# Shaping a minibinder against a doublecortin domain

The starting design is a 78-residue helical minibinder set against the doublecortin domain of the Drosophila persimilis serine/threonine-protein kinase GL21140. All structures and binding outcomes here are predictions from a modeled interface, not measurements.

Target: HRIKFYRNGDRFYPGITIPVSNERYRSFESLYEDLTRLLEENVKIPGAVRTIYDMVGKKITALEELEDGQSYVCSCNNENFKKVDYN

Starting design: SYAEEFKKEYKKLKTSEEKMYLIANIAHFYIKNNLEPDVPLFKELLKASEELAKEGEIESYLIENYSYMFEMRIKEAQ

Predicted starting complex, target first:
């Protein structure tokens, strides 16, 4: 699966598309860790990625819920989903 | 120079939104392509982001995030 990830509330960030599979990530937490590293290279974030939302603000809790070619939003620490026009 | 080209294009833009998109697109182009920072260009990007902060139309946390990135990329290149 190729999945695009945005930074919560950053309508100017075009997102990053990465391959996501059980072979690449042994757990949902390992995906969080990789997203934290990747986002830190692109933007300043207030902490580690802790939550992934779909584009309408529904929490994603397992790798199996991620759909190929879809986009999701990374949220750090306890911040709430910000509904903006993601790039 | 890319810094002078940026300044020319930036001056044509009318809204803070357009200005911020130009700045962000350039920044993320450098990151996506693993390009060495062009220090004069990144200094102009930082200056522009500071101007946008004073205009008050773009969310402060976004401007601060981009300003921080520009400062760090300039520091790493020097």
């Amino acid at each position: 699966h190729r999945i695009k990830f945005y930074r919560n509330g950053d309508r100017f960030y075009p997102g990053i598309t990465i391959p996501v599979s059980n072979e690449r990530y042994r757990s949902f937490e390992s995906l969080y860790e990789d997203l934290t590293r990747l986002l830190e290279e692109n933007v300043k974030i207030p902490g580690a990625v802790r939550t992934i939302y779909d584009m309408v603000g529904k929490k994603i809790t397992a790798l199996e819920e991620l759909e190929d070619g879809q986009s999701y939003v990374c949220s750090c620490n306890n911040e709430n989903f910000k509904k903006v026009d993601y790039n | 120079s890319y810094a002078e080209e940026f300044k020319k294009e930036y001056k044509k833009l009318k809204t803070s939104e357009e200005k911020m998109y130009l700045i962000a697109n350039i920044a993320h182009f450098y990151i996506k392509n693993n390009l060495e920072p062009d220090v004069p260009l990144f200094k102009e990007l930082l200056k522009a982001s500071e101007e946008l902060a004073k205009e008050g139309e773009i969310e402060s946390y976004l401007i601060e995030n981009y300003s921080y990135m520009f400062e760090m990329r300039i520091k790493e290149a020097q």

Binder helices 2 and 4 and a loop surround target F12 with E17, M20, Y21, A24, I58, L62 and Y66. Binder E17 and E59 form salt bridges with target R11, while I31 meets target N42, and N65 and Y68 lie against target K44. Below, residues belong to the binder unless marked as the target's.

Design 1. In a word, the prediction for E17Q+Y21M is neutral. Glutamine trades the salt bridge with target R11 for a hydrogen bond, and methionine takes over tyrosine's contact with target F12, suggesting that neither charge nor ring is essential. The starting design remains the current lead.

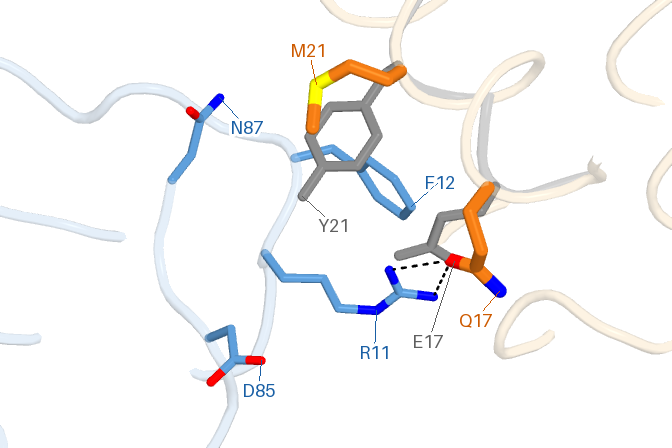
E17Q+Y21M near target R11 and F12, with old side chains gray, new ones orange and target residues blue. Here and below, any dashes link polar atoms that lie close in one sampled model; a bond that most other predictions lack is treated as absent in the text.

Design 2. With E59T+L62G in place, the binder is predicted to bind far worse. No reliable pose emerges. The substitutions remove both a charge paired with target R11 and a leucine covering target D10 and F12; glycine may also destabilize helix 4.

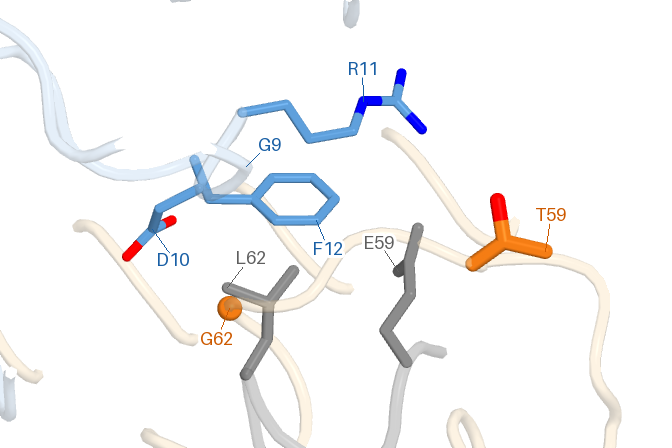
E59T+L62G beside target D10, R11 and F12.

Design 3. With Y21R+I31F, predicted binding ranks far above that of the current lead. Arginine still rests on target F12, and the larger phenylalanine on target N42. Elsewhere, M69 gains contact with target V43 and K44, and R73 hydrogen-bonds to the backbone of target E41. This wider interface may explain the gain, and both substitutions carry forward.

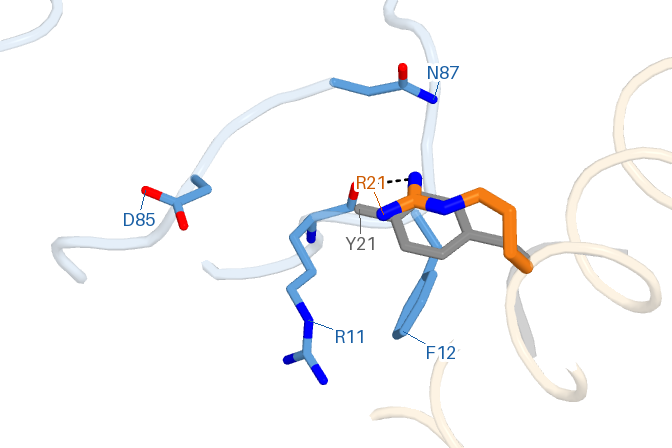
Y21R near target R11, F12, D85 and N87.

Design 4. Compared with the current lead, R21I+R73K shows a loss of predicted affinity. Isoleucine preserves contact with target F12, but lysine only grazes target E41. The lost backbone hydrogen bond, perhaps dependent on arginine's reach, is the likelier cause.

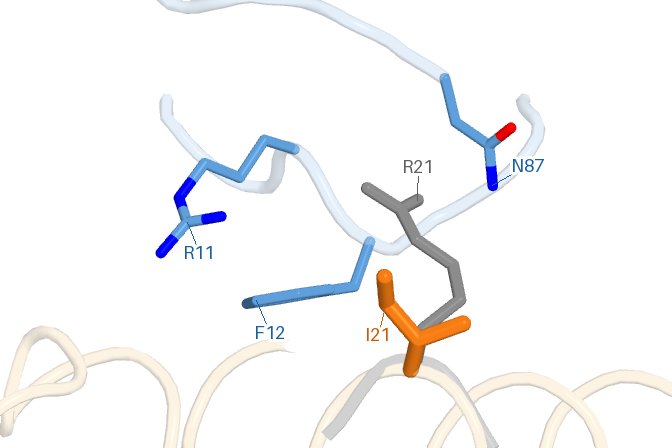
R21I near target R11, F12 and N87.

Design 5. The modeled effect of M20W+Y61D is greatly reduced target engagement. Aspartate gives up tyrosine's packing and backbone hydrogen bond at target G9. Tryptophan still meets target F12, but A24 no longer does, possibly because the bulky ring crowds the pocket.

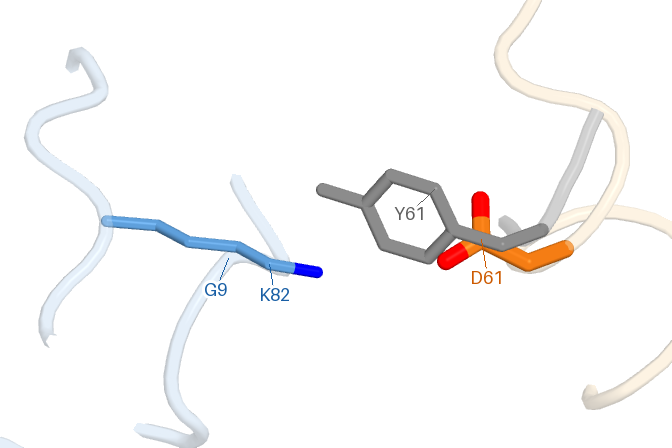
Y61D with target G9 and K82.

Design 6. In the F29K+F70I variant, predicted binding is stronger than in the current lead. Neither position steadily touches the target before or after, so the benefit is presumably indirect. E17 now also lies against target R11, and Y66 hydrogen-bonds to the backbone of target Y13. Both substitutions are kept.

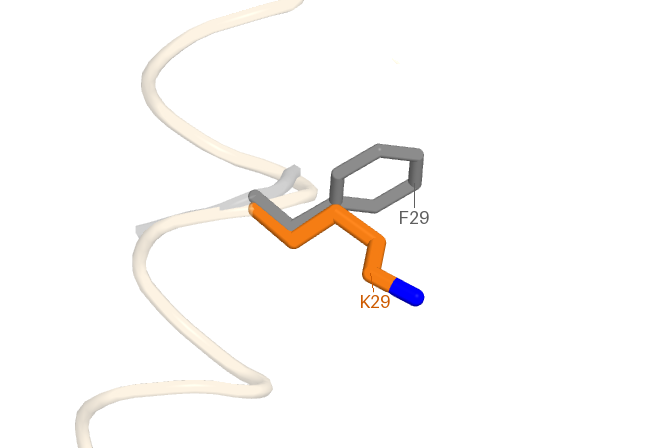
F29K, with no target residue near enough to draw.

Design 7. The prediction for M20F+L62K is, in short, far worse. The binder adopts a different pose in which neither position holds target F12 or any other steady partner. Added bulk and charge probably disrupt the hydrophobic pocket around that ring.

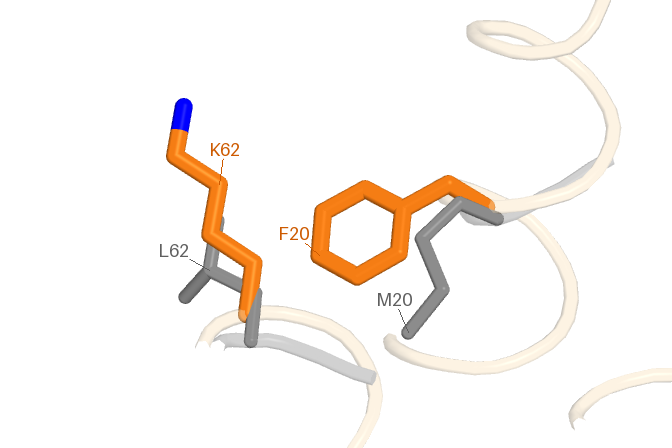
M20F+L62K, with the old binder overlaid on the new pose.

Design 8. With E17Q+R21N in place, the binder is expected to bind about the same. Glutamine again substitutes a hydrogen bond for the salt bridge to target R11, and both new residues touch target F12. These positions appear tolerant, and the current lead stands.

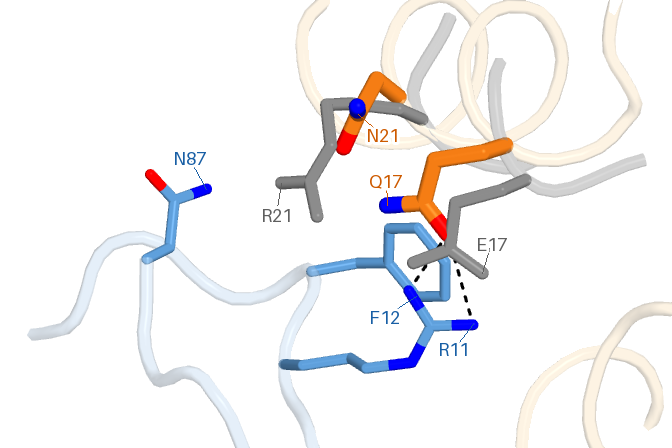
E17Q+R21N near target R11, F12 and N87.

Design 9. With M20F+F31L, the binder ranks below the current lead in predicted binding. The new side chains still meet target F12 and N42, respectively, but M69 loses target N42, V43 and K44. Either size change could have shifted the fit.

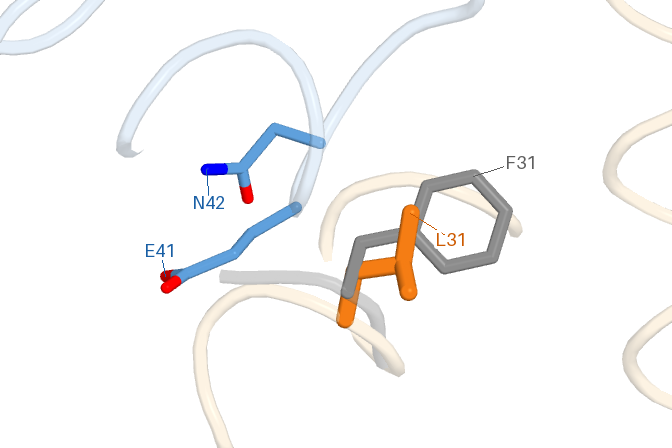
F31L beside target E41 and N42.

Design 10. Against the current lead, M20N+F31Q shows a large loss of computed affinity. Polar asparagine now faces target F12, which loses its contact with A24. Glutamine exchanges packing on target N42 for a hydrogen bond to the backbone of target E41. New hydrogen bonds, here and elsewhere, apparently cannot replace the nonpolar surface.

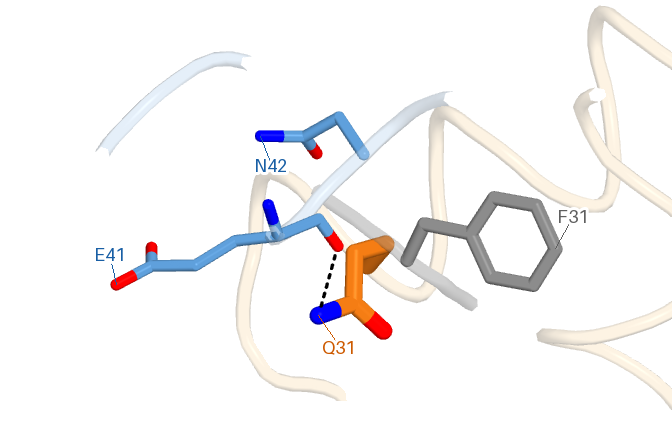
F31Q beside target E41 and N42.

Design 11. The predicted effect of H28N+L62A is sharply reduced engagement. Histidine's packing against target Y13 and P14 gives way to a hydrogen bond with the backbone of target F12. Alanine reaches target F12 but no longer target D10. Both smaller residues probably cover too little surface.

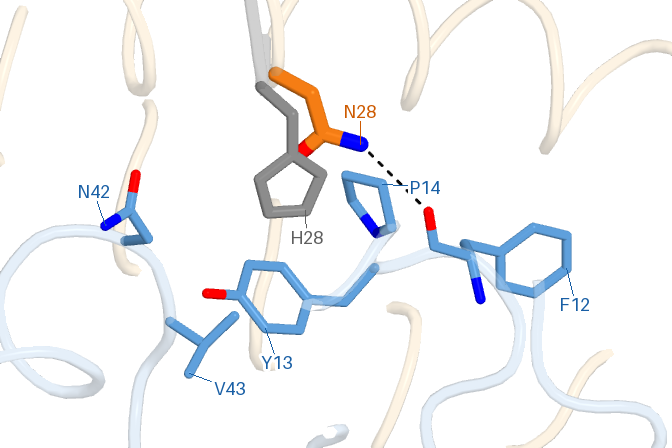
H28N near target F12, Y13 and P14.

Design 12. In the L62F+M69N variant, modeled binding is weaker. Phenylalanine retains leucine's contacts with target D10 and F12, but asparagine lets go of target N42, V43 and K44. Losing methionine's long nonpolar chain plausibly contributes, despite a new salt bridge from R21 to target D85.

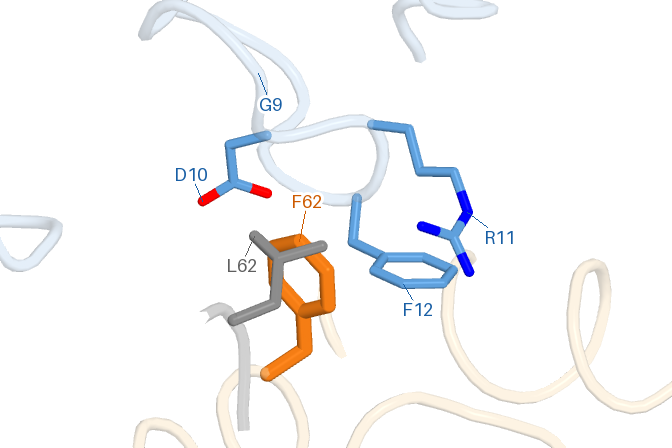
L62F beside target D10 and F12.

Design 13. Summed up in a word, Y61Q+Y68W is predicted to be neutral. Glutamine loses the hydrogen bond to the backbone of target G9, while tryptophan replaces tyrosine against target K44. Either that bond is dispensable or the larger ring compensates. Neither substitution is kept.

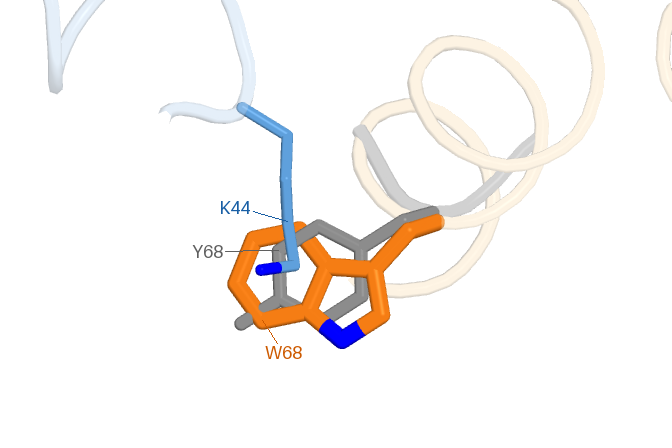
Y68W beside target K44.

Design 14. With S49L+E59D in place, the binder is predicted to bind slightly better. The shorter aspartate preserves the salt bridge to target R11, and position 49 stays off the interface. Y61 regains packing on target G9, while Y66 loses target F12 and Y13. These contacts do not clearly explain the small gain. This design becomes the current lead.

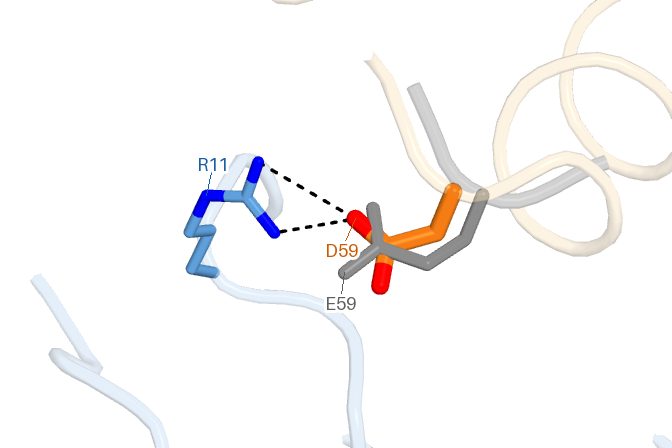
E59D beside target R11.

Design 15. With E17M+F31Q, predicted binding falls far below that of the current lead. Methionine touches target R11 but cannot pair with its charge, and the D59 salt bridge disappears too. Glutamine keeps contact with target N42 and hydrogen-bonds to the backbone of target E41. The missing salt bridges and aromatic ring may both matter.

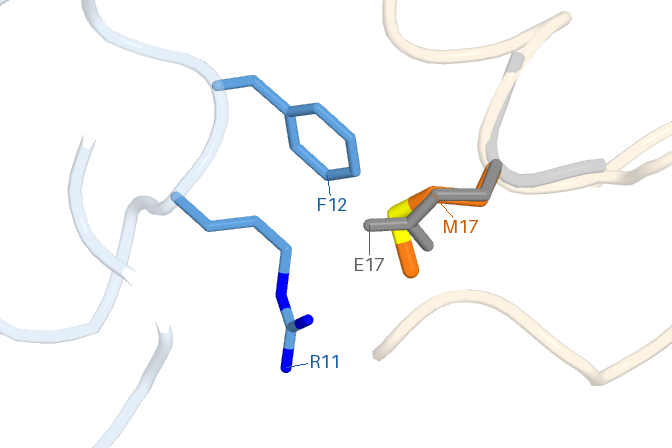
E17M beside target R11 and F12.

Design 16. Relative to the current lead, I58F+Y66K shows a large loss of predicted affinity. Phenylalanine keeps contact with target F12, and lysine replaces tyrosine's hydrogen bond to target D10 with a salt bridge. However, D59 releases target R11. Extra bulk in the loop, or lysine's charge against target F12, could be responsible.

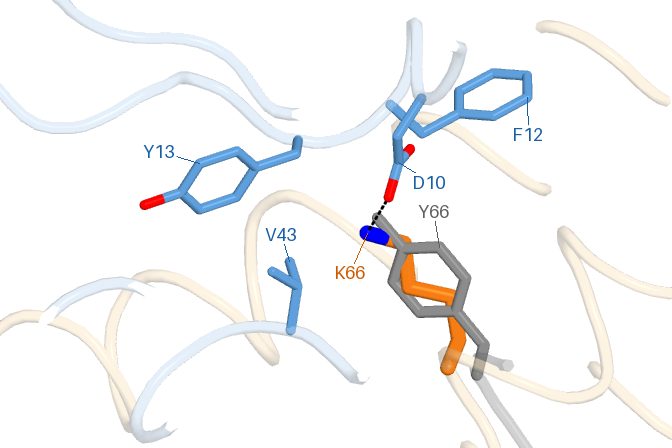
Y66K near target D10, F12 and Y13.

Design 17. The computed effect of F31T+M69I is reduced engagement. Threonine touches target E41 as well as target N42, while isoleucine retains target V43 and K44 but loses target N42. These shorter, beta-branched residues may suit both the helices and this surface less well.

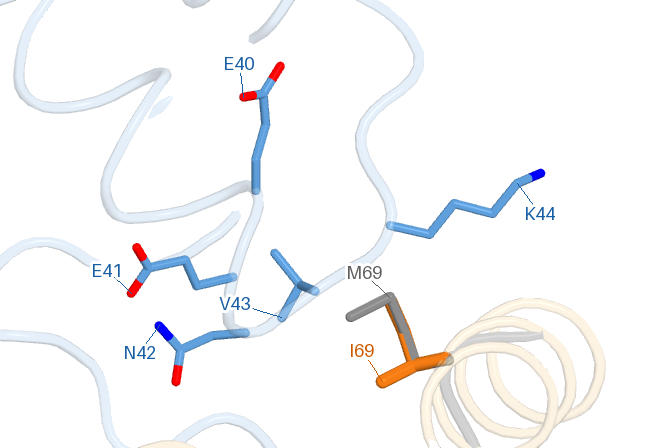
M69I near target N42, V43 and K44.

Design 18. In the K32E+L45M variant, binding is expected to be weaker than in the current lead. Position 32 keeps its backbone hydrogen bond to target N42, and position 45 still has no steady target contact, so their contacts offer no explanation. Repulsion between the new glutamate and target E40 and E41 is one possibility.

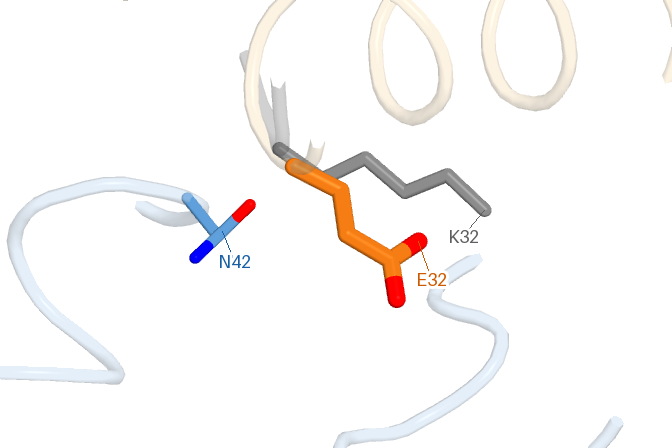
K32E beside target N42.

The best overall is design 14, which carries Y21R+F29K+I31F+S49L+E59D+F70I and is predicted to bind far better than the start, with a confidently modeled interface.

Final design: SYAEEFKKEYKKLKTSEEKMRLIANIAHKYFKNNLEPDVPLFKELLKALEELAKEGEIDSYLIENYSYMIEMRIKEAQ

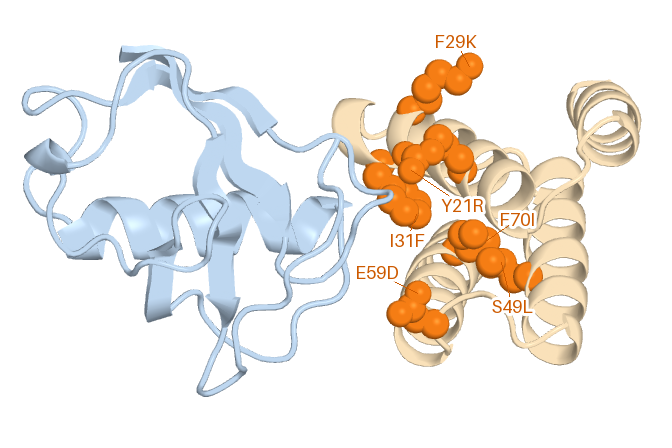
The final complex, with the target pale blue, the binder pale orange and side chains changed from the start as orange spheres.

The predictions favor a hydrophobic pocket of moderately sized residues around target F12, built from M20, A24, I58 and L62, with H28 covering target Y13 and P14 and Y66 meeting target D10. Target R11 appears best served by an acid at binder position 59 and glutamate or glutamine at 17, while position 21 accepts varied side chains. A second patch, target E41 through K44, favors aromatic residues at binder positions 31 and 68, methionine at 69 and arginine at 73.

Because substitutions come in pairs, these individual preferences remain inferences. With that caution, the predictions argue against resizing or adding polarity at binder positions 20 and 62, placing new charge inside the pocket, leaving target R11 without a polar partner, or trading broad packing for extra hydrogen bonds.